# Reshaping a Nanobody Against a UTRA Domain-Containing Protein

Our target was a UTRA domain-containing protein: RQVLAFEVMPAPPAIASLLRIKIDERIYFSRRVRYVDGKPLMLEDSYMPVKLFRNLSLSHLEGSKFDYIEKECGIIISGNYETLPPVLADKQLARSMNVPEQTPLLRLTSLSYSDSGEFLNYSGMFRNASEYQVDYHLRGVQAQSPLA

Our starting nanobody, numbered sequentially along its chain, was: QVQLQESGGGLVQAGGSLTLSCAVSGLNLDYAAGGWFRQAPGKEREFVAAIRWSSGSTYYTDSVKGRFTISRDNAKNTVFLQMNSLKPEDTAVYYCAAGYYVDDDLASDEKYYYYWGQGTQVTVSS

Here is the predicted structure of the unmutated complex.
Amino acid sequence: RQVLAFEVMPAPPAIASLLRIKIDERIYFSRRVRYVDGKPLMLEDSYMPVKLFRNLSLSHLEGSKFDYIEKECGIIISGNYETLPPVLADKQLARSMNVPEQTPLLRLTSLSYSDSGEFLNYSGMFRNASEYQVDYHLRGVQAQSPLA
Amino acid sequence: QVQLQESGGGLVQAGGSLTLSCAVSGLNLDYAAGGWFRQAPGKEREFVAAIRWSSGSTYYTDSVKGRFTISRDNAKNTVFLQMNSLKPEDTAVYYCAAGYYVDDDLASDEKYYYYWGQGTQVTVSS
Repeated sequence: RQVLAFEVMPAPPAIASLLRIKIDERIYFSRRVRYVDGKPLMLEDSYMPVKLFRNLSLSHLEGSKFDYIEKECGIIISGNYETLPPVLADKQLARSMNVPEQTPLLRLTSLSYSDSGEFLNYSGMFRNASEYQVDYHLRGVQAQSPLA
Repeated sequence: QVQLQESGGGLVQAGGSLTLSCAVSGLNLDYAAGGWFRQAPGKEREFVAAIRWSSGSTYYTDSVKGRFTISRDNAKNTVFLQMNSLKPEDTAVYYCAAGYYVDDDLASDEKYYYYWGQGTQVTVSS
């Protein structure tokens, strides 16, 4: 996993709204890419409140952020709100993912929250749609009727 | 894209002085810190000095206190290291770094510095 960016900045208005923090309250922005066989598989942008994560470091971002949140910060992650909209790669995203512009991508968004209701992390993860597959098997609920 | 470009390294006699510069572009420095680290041949890279961009607060490793001064120019997004009374043990590649730390005791830990320059050689002859 390679970290492409890690900055502290005032929260953009949309991010402040999602994380339920004050406009211009500080957040960490990070951008990470995961490669498989030299090809970018996944690009992730992430936003985390500085107030909750005062010692977040590069080494935490090279590993598991959720381990940092739970094991170092002692915060219990209660759940996530997730979406998976399709998007077309713009110029910057296409360069980062090494694909042509307008390539179909999937964007998994995730908004994590603690057991006390605090929002911990908002992330958007871009994947190449041609290299991402979901298989599932739906089974019906069988109503049992009396045999007779 | 964040870029850090060091300059000012070179060869200097023991007891002499050098000023290192590091131009930082592509990074919002309001909450950032600048720092200098160095790596002598065969040694691990070690912390030299750091400055918080907004407040100007500075931190130094013990071996350079009183001899080195870190400063910054807000208008030019540039961090400087003034090195006086140089000794042969100061010989190293000096790296400019930028990052973020909330608490001051984290200033010397390189894992809080995300962006690094390519390094500039400082050689102090006896």

Every structure and outcome here was computed, and none was measured.

## Design 1: Y100I

According to the prediction, Y100I made the binder better at holding the target. The starting nanobody had no reliable placement, but now Ile100, in its CDR3 loop, rested against Val8 on a target strand. A branched hydrocarbon plausibly suited that nonpolar spot better than a bulky tyrosine. This became the current lead.

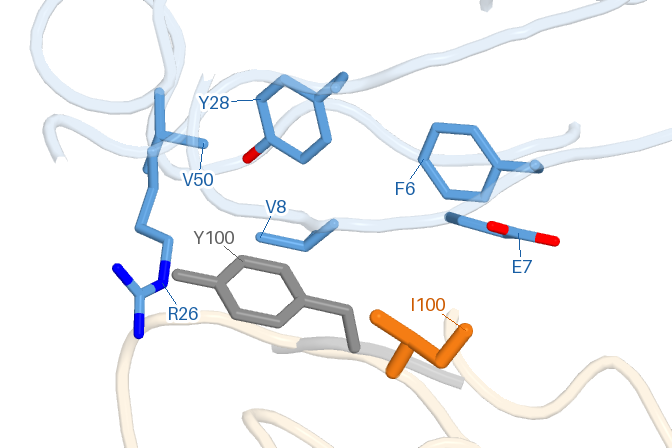
Y100I near target Phe6, Glu7 and Val8, with the old side chain gray, the new one orange and target residues blue. Throughout, dashed lines are the polar contacts of just the one model drawn; a bond that most other predictions lack is treated as absent in the text.

## Design 2: Y114G

Under the Y114G variant, interaction with the target was predicted to be disfavoured. In CDR3, Tyr114 had lain against target Phe6 and Leu58 and hydrogen-bonded to the Leu58 backbone. Glycine merely grazed Leu58. Binder Asn28 and Val102 picked up contacts with target Glu7 and Tyr28, respectively, but apparently these could not make up for uncovering that hydrophobic patch.

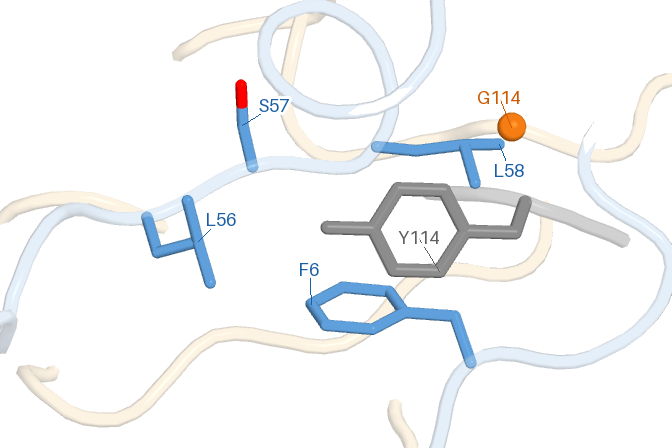
Y114G beside target Phe6 and Leu58.

## Design 3: S108Y + K111N

Judged against the current lead, S108Y + K111N conferred diminished predicted binding. In CDR3, Ser108 had made no lasting contact, and Lys111 had only brushed the target from Ser57 to His60. The variant could not be placed reliably, and those sparse contacts did not explain why.

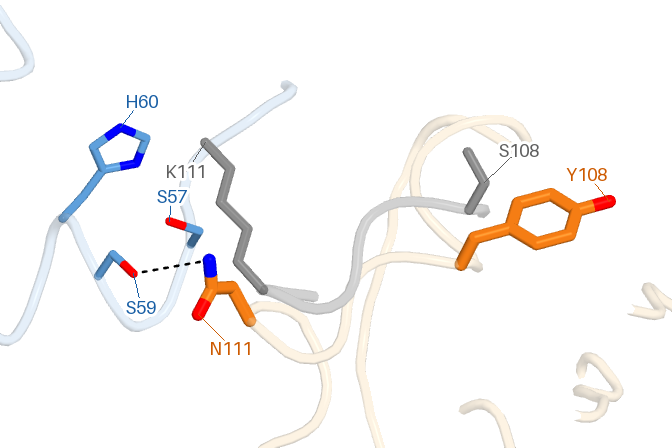
S108Y + K111N with target Ser57, Ser59 and His60.

## Design 4: N28Y + I100V

The prediction was that N28Y + I100V made the binder far worse at holding the target. Asn28, in CDR1, had lacked a steady partner, while Ile100 had touched target Val8. No dependable complex remained. Valine, one carbon smaller, may have filled the site less well, but we could not separate that from the new tyrosine's effect.

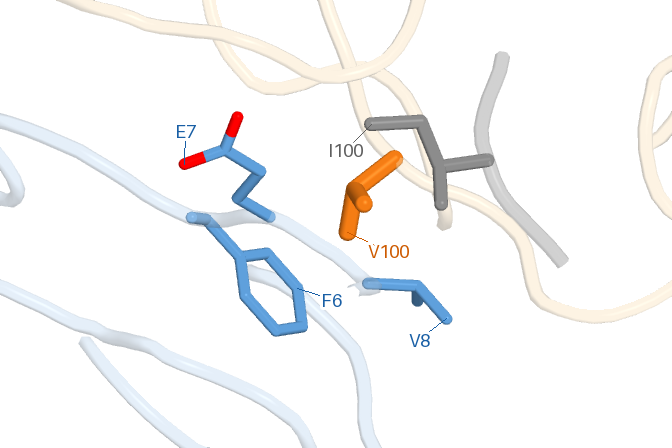
I100V beside target Phe6, Glu7 and Val8.

## Design 5: D30S + I100F + L106D

With D30S + I100F + L106D, the modelled interaction was strongly disfavoured. Asp30 in CDR1 had formed a salt bridge with target Arg26, while Ile100 and Leu106 in CDR3 had leaned on target Val8 and Asn55. So a charge vanished, a ring arrived and a nonpolar side chain turned acidic. Any of these could have cost the binder its defined position.

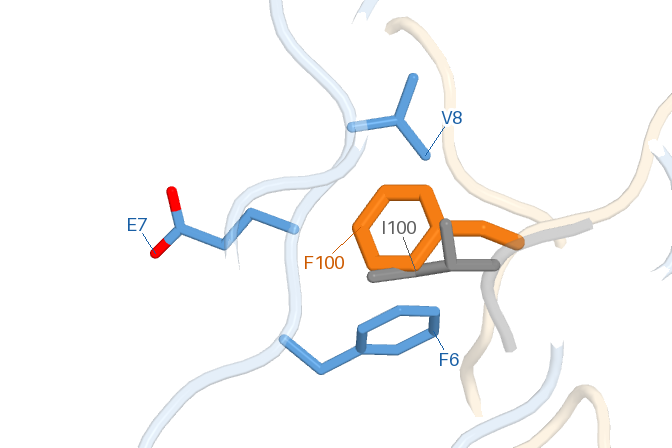
I100F laid onto the earlier design's pose, near target Phe6, Glu7 and Val8.

## Design 6: Y114K

Compared with the current lead, Y114K conferred greatly diminished binding in the prediction. The tyrosine ring had covered target Phe6 and Leu58, and with lysine no convincing arrangement emerged. This replacement came alone, so we could infer that a flexible, charged side chain suited that greasy patch poorly.

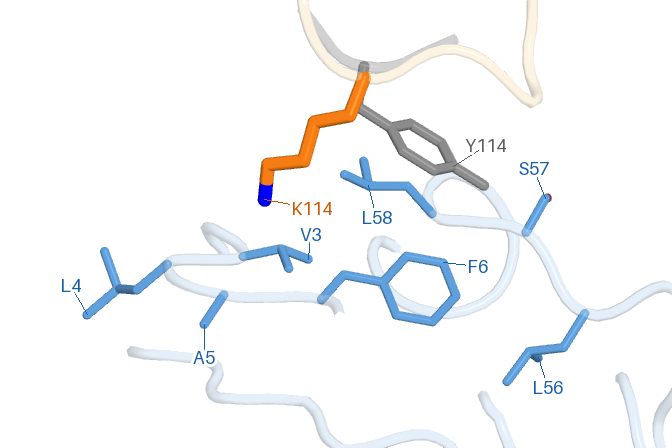
Y114K overlaid on the earlier pose, with target Phe6 and Leu58.

## Design 7: Y112L

According to the prediction, Y112L left the binder much less able to hold the target. Tyr112, in CDR3, had nestled against Asn55 and Ser57 in a target loop and hydrogen-bonded to the Asn55 backbone. Leucine offered neither a flat ring nor a hydroxyl, which may be why the placement became uncertain.

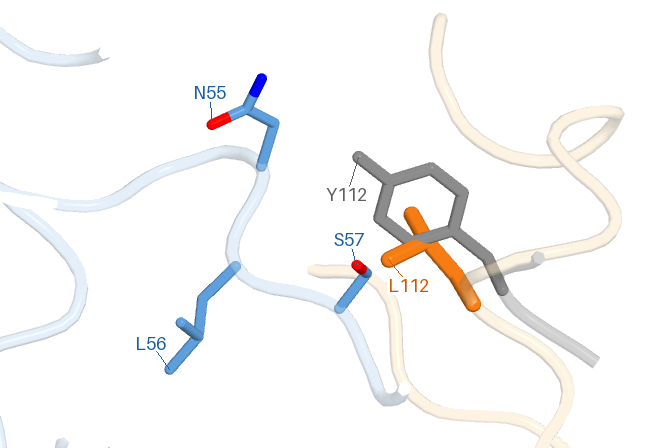
Y112L beside target Asn55, Leu56 and Ser57.

## Design 8: Y31I + K111Y + Y112I

Under Y31I + K111Y + Y112I, interaction was expected to be heavily disfavoured. Tyr31, in CDR1, had contacted target Val8 and Arg26, Tyr112 had held the target's Asn55 loop, and Lys111 had hardly engaged. The variant found no settled position. Losing Tyr112 was a reasonable suspect after design 7, though the other replacements may have contributed.

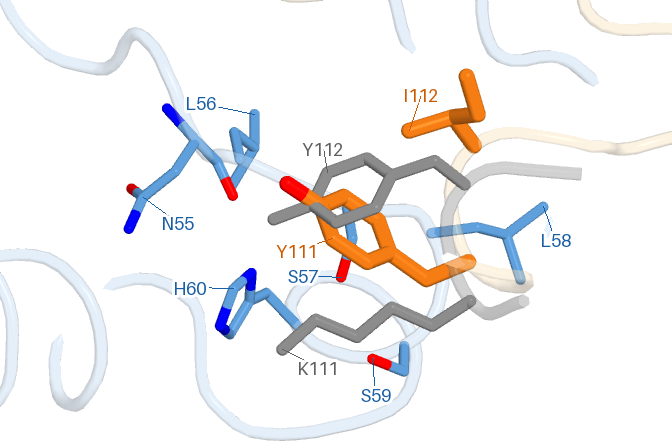
K111Y + Y112I on the earlier pose, along target Asn55 to His60.

## Design 9: N28I + D103Q + K111S

Against the current lead, N28I + D103Q + K111S brought sharply diminished predicted binding. Of these binder residues, only Asp103 in CDR3 had a firm partner, through a salt bridge to target Arg54. Neutral glutamine could not supply that charge pairing, a likely but unproven reason why no trustworthy complex appeared.

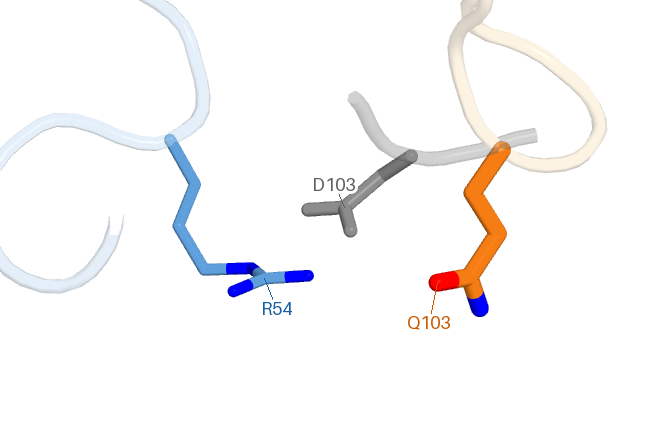
D103Q superimposed on the earlier pose, with target Arg54.

## Design 10: L106S + Y114H

In the prediction, L106S + Y114H made the binder far worse at holding the target. Leu106 had rested on target Asn55, and Tyr114 on target Phe6 and Leu58. Both side chains became smaller and more polar, and without a reliable structure we could not say which mattered.

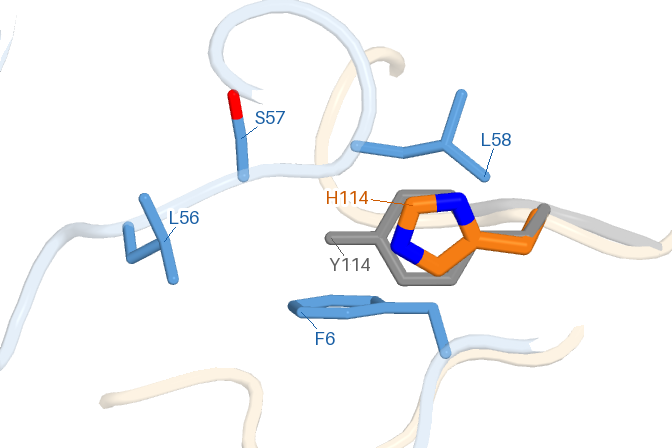
Y114H laid onto the earlier pose, near target Phe6 and Leu58.

## Design 11: Y112N

With Y112N, the computed interaction was strongly disfavoured. Tyr112's contacts with target Asn55 and Ser57 gave way to no clear binding mode. Asparagine could form hydrogen bonds, but lacked tyrosine's reach and surface. Taken with the leucine result, this suggested that the site needed ring and hydroxyl together. The current lead still carried only Y100I.

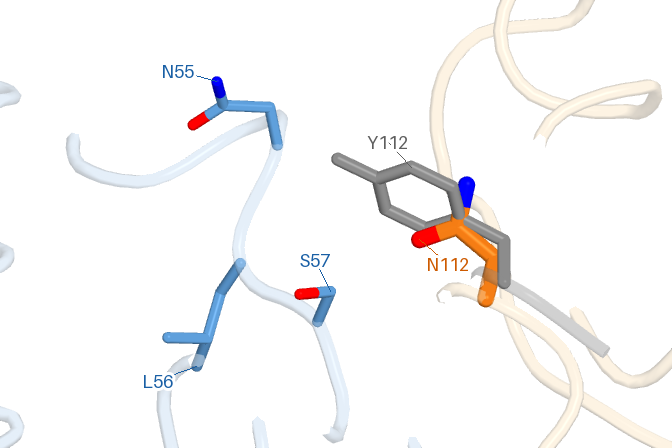
Y112N beside target Asn55, Leu56 and Ser57.

## Design 12: K111N + Y114H

Judged against the current lead, K111N + Y114H conferred greatly improved predicted binding. Where lysine had skimmed the surface, Asn111 made a backbone-to-backbone hydrogen bond with target Leu58 and also bonded to target Ser59. His114 gave up tyrosine's hydrogen bond but stayed against target Phe6 and Leu58. It also reached target Val3, Leu4 and Ala5, hydrogen-bonding to the Val3 and Leu4 backbones.

Elsewhere, binder Leu27 met target Glu7, and Ile100 added target Glu7 and Tyr28. Compact polar side chains may have let CDR3 sit closer. Remember that each replacement had appeared with another partner, in designs 3 and 10, and fared badly, so the credit went to the pair. Both were carried forward.

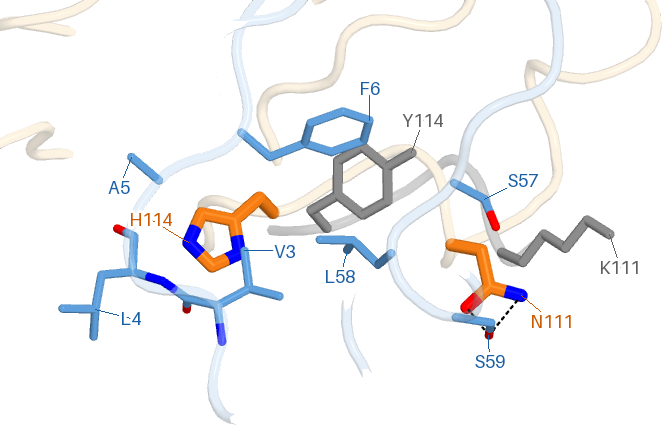
K111N + Y114H with target Val3 to Phe6 and Ser57 to Ser59.

## Design 13: I100F + D103L + H114K

According to the prediction, I100F + D103L + H114K made the binder much worse at holding the target. Ile100 had fitted among target Phe6, Glu7, Val8 and Tyr28, Asp103 had paired with target Arg54, and His114 had covered the target's Phe6 and Leu58 patch. Crowding, a lost salt bridge or a misplaced charge could each have left the complex undefined.

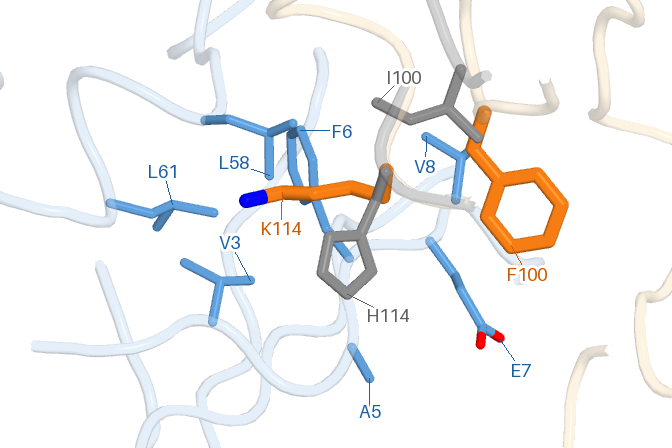
I100F + H114K on the earlier pose, near target Phe6, Val8 and Leu58.

## Design 14: D30S

Under the D30S variant, predicted interaction was essentially unaffected. Binder Asp30 had once paired with target Arg26, but in the current lead it had no persistent contact, and neither did serine. The charge seemed dispensable in this setting. The current lead stayed as it was.

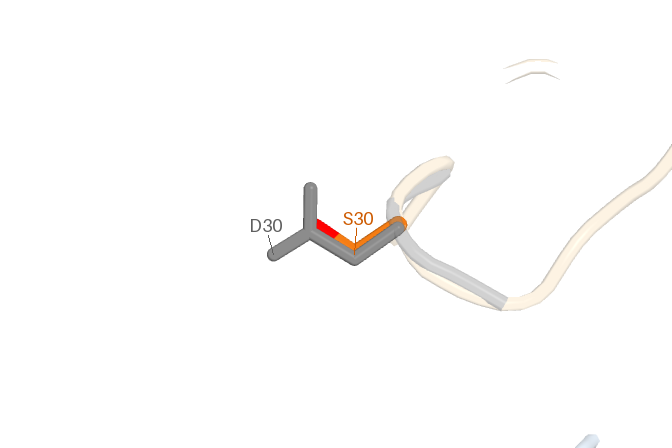
D30S, with no target residue close enough to be drawn.

## Design 15: S108Y + H114P

Relative to the current lead, S108Y + H114P conferred greatly diminished modelled binding. Ser108 had lacked a regular partner, whereas His114 had bonded to the backbones of target Val3 and Leu4. Proline could not donate such bonds and would have constrained the loop, but with no credible placement, the cause stayed open.

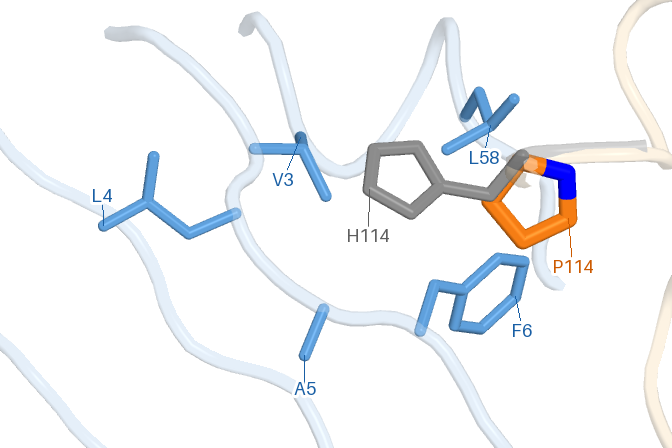
H114P overlaid on the earlier pose, with target Val3 to Phe6 and Leu58.

## Design 16: Y101F + S108Y + H114P

The prediction was that Y101F + S108Y + H114P made the binder better at holding the target. Pro114 kept nonpolar contact with target Phe6 and Leu58, without histidine's hydrogen bonds. Binder Ile100 lost target Glu7 and Tyr28, and binder Val102 lost target Arg54. CDR3 positions 101 and 108 had no steady contacts before or after, so the contacts did not explain the gain.

Now compare design 15. The only difference was Y101F, so removing one hydroxyl turned the outcome around in this background, perhaps by letting the loop accommodate the other replacements. All three entered the current lead.

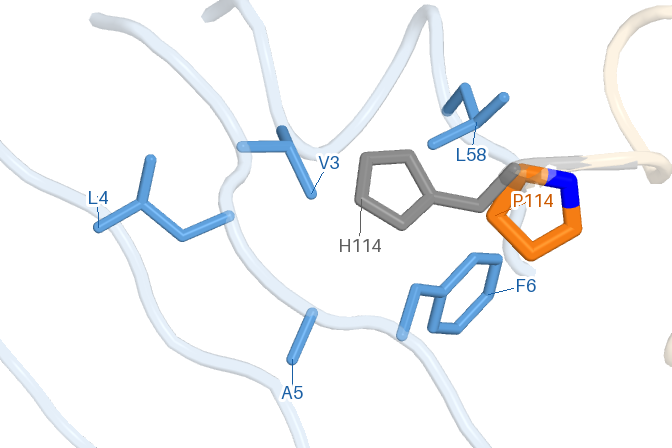
H114P beside target Val3 to Phe6 and Leu58.

## Design 17: N111I + Y112S

With N111I + Y112S, interaction was predicted to be strongly disfavoured. Asn111 had hydrogen-bonded to target Leu58 and Ser59, while Tyr112 had lain along target Asn55 to Ser57. Removing the amide and the ring together left no dependable complex. That fitted the earlier sensitivity of Tyr112, though neither replacement was isolated.

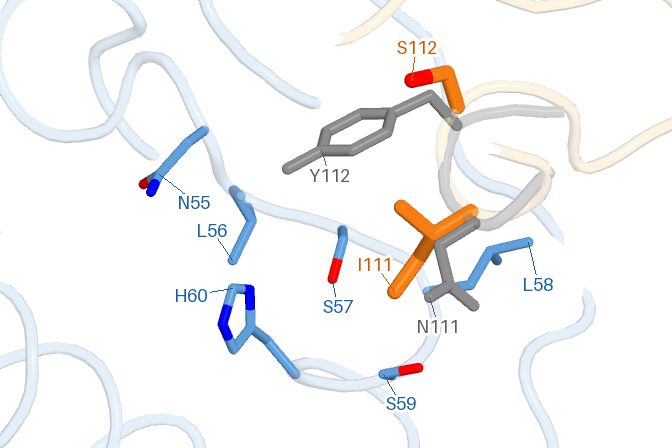
N111I + Y112S laid onto the earlier pose, along target Asn55 to His60.

## What this target wanted

The best overall was design 16, carrying Y100I + Y101F + S108Y + K111N + Y114P relative to the start. Its interface was modelled with confidence, and its predicted binding was far better than the starting nanobody's.

Its sequence was: QVQLQESGGGLVQAGGSLTLSCAVSGLNLDYAAGGWFRQAPGKEREFVAAIRWSSGSTYYTDSVKGRFTISRDNAKNTVFLQMNSLKPEDTAVYYCAAGIFVDDDLAYDENYYPYWGQGTQVTVSS

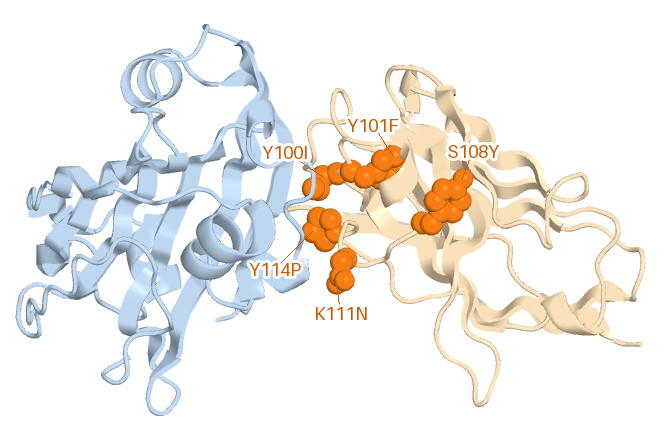
The whole final complex, with the target pale blue, the binder pale orange and side chains that differ from the start as orange spheres.

So what did the predictions favour? Along the target's strands, they favoured mostly nonpolar cover: binder Ile100 on Phe6 and Val8, binder Val102 on Tyr28 and Val50, and binder Tyr31 across Val8 to Pro10 and Arg26. Binder Leu27 and Tyr115 both met target Glu7, with Tyr115 hydrogen-bonding to it and to the target's Phe6 backbone. Positions 27, 102 and 115 were never varied, so their roles rested on structure alone.

Along the target's stretch from Arg54 to Ser59, they favoured more specific chemistry: an acid at binder position 103 for Arg54, leucine at 106 against Asn55, asparagine at 111 for Leu58 and Ser59, and, most clearly, tyrosine at 112. At binder position 114, they favoured a ring over target Phe6 and Leu58, although histidine and proline each succeeded only in particular company.

They argued against glycine or lysine at 114 and against replacing Tyr112. Designs that removed the charge at 103, or put valine or phenylalanine at 100, also fared poorly, though always alongside other changes. And they favoured judging CDR3 as a whole, because even a residue with no steady target contact could decide how a combination fared.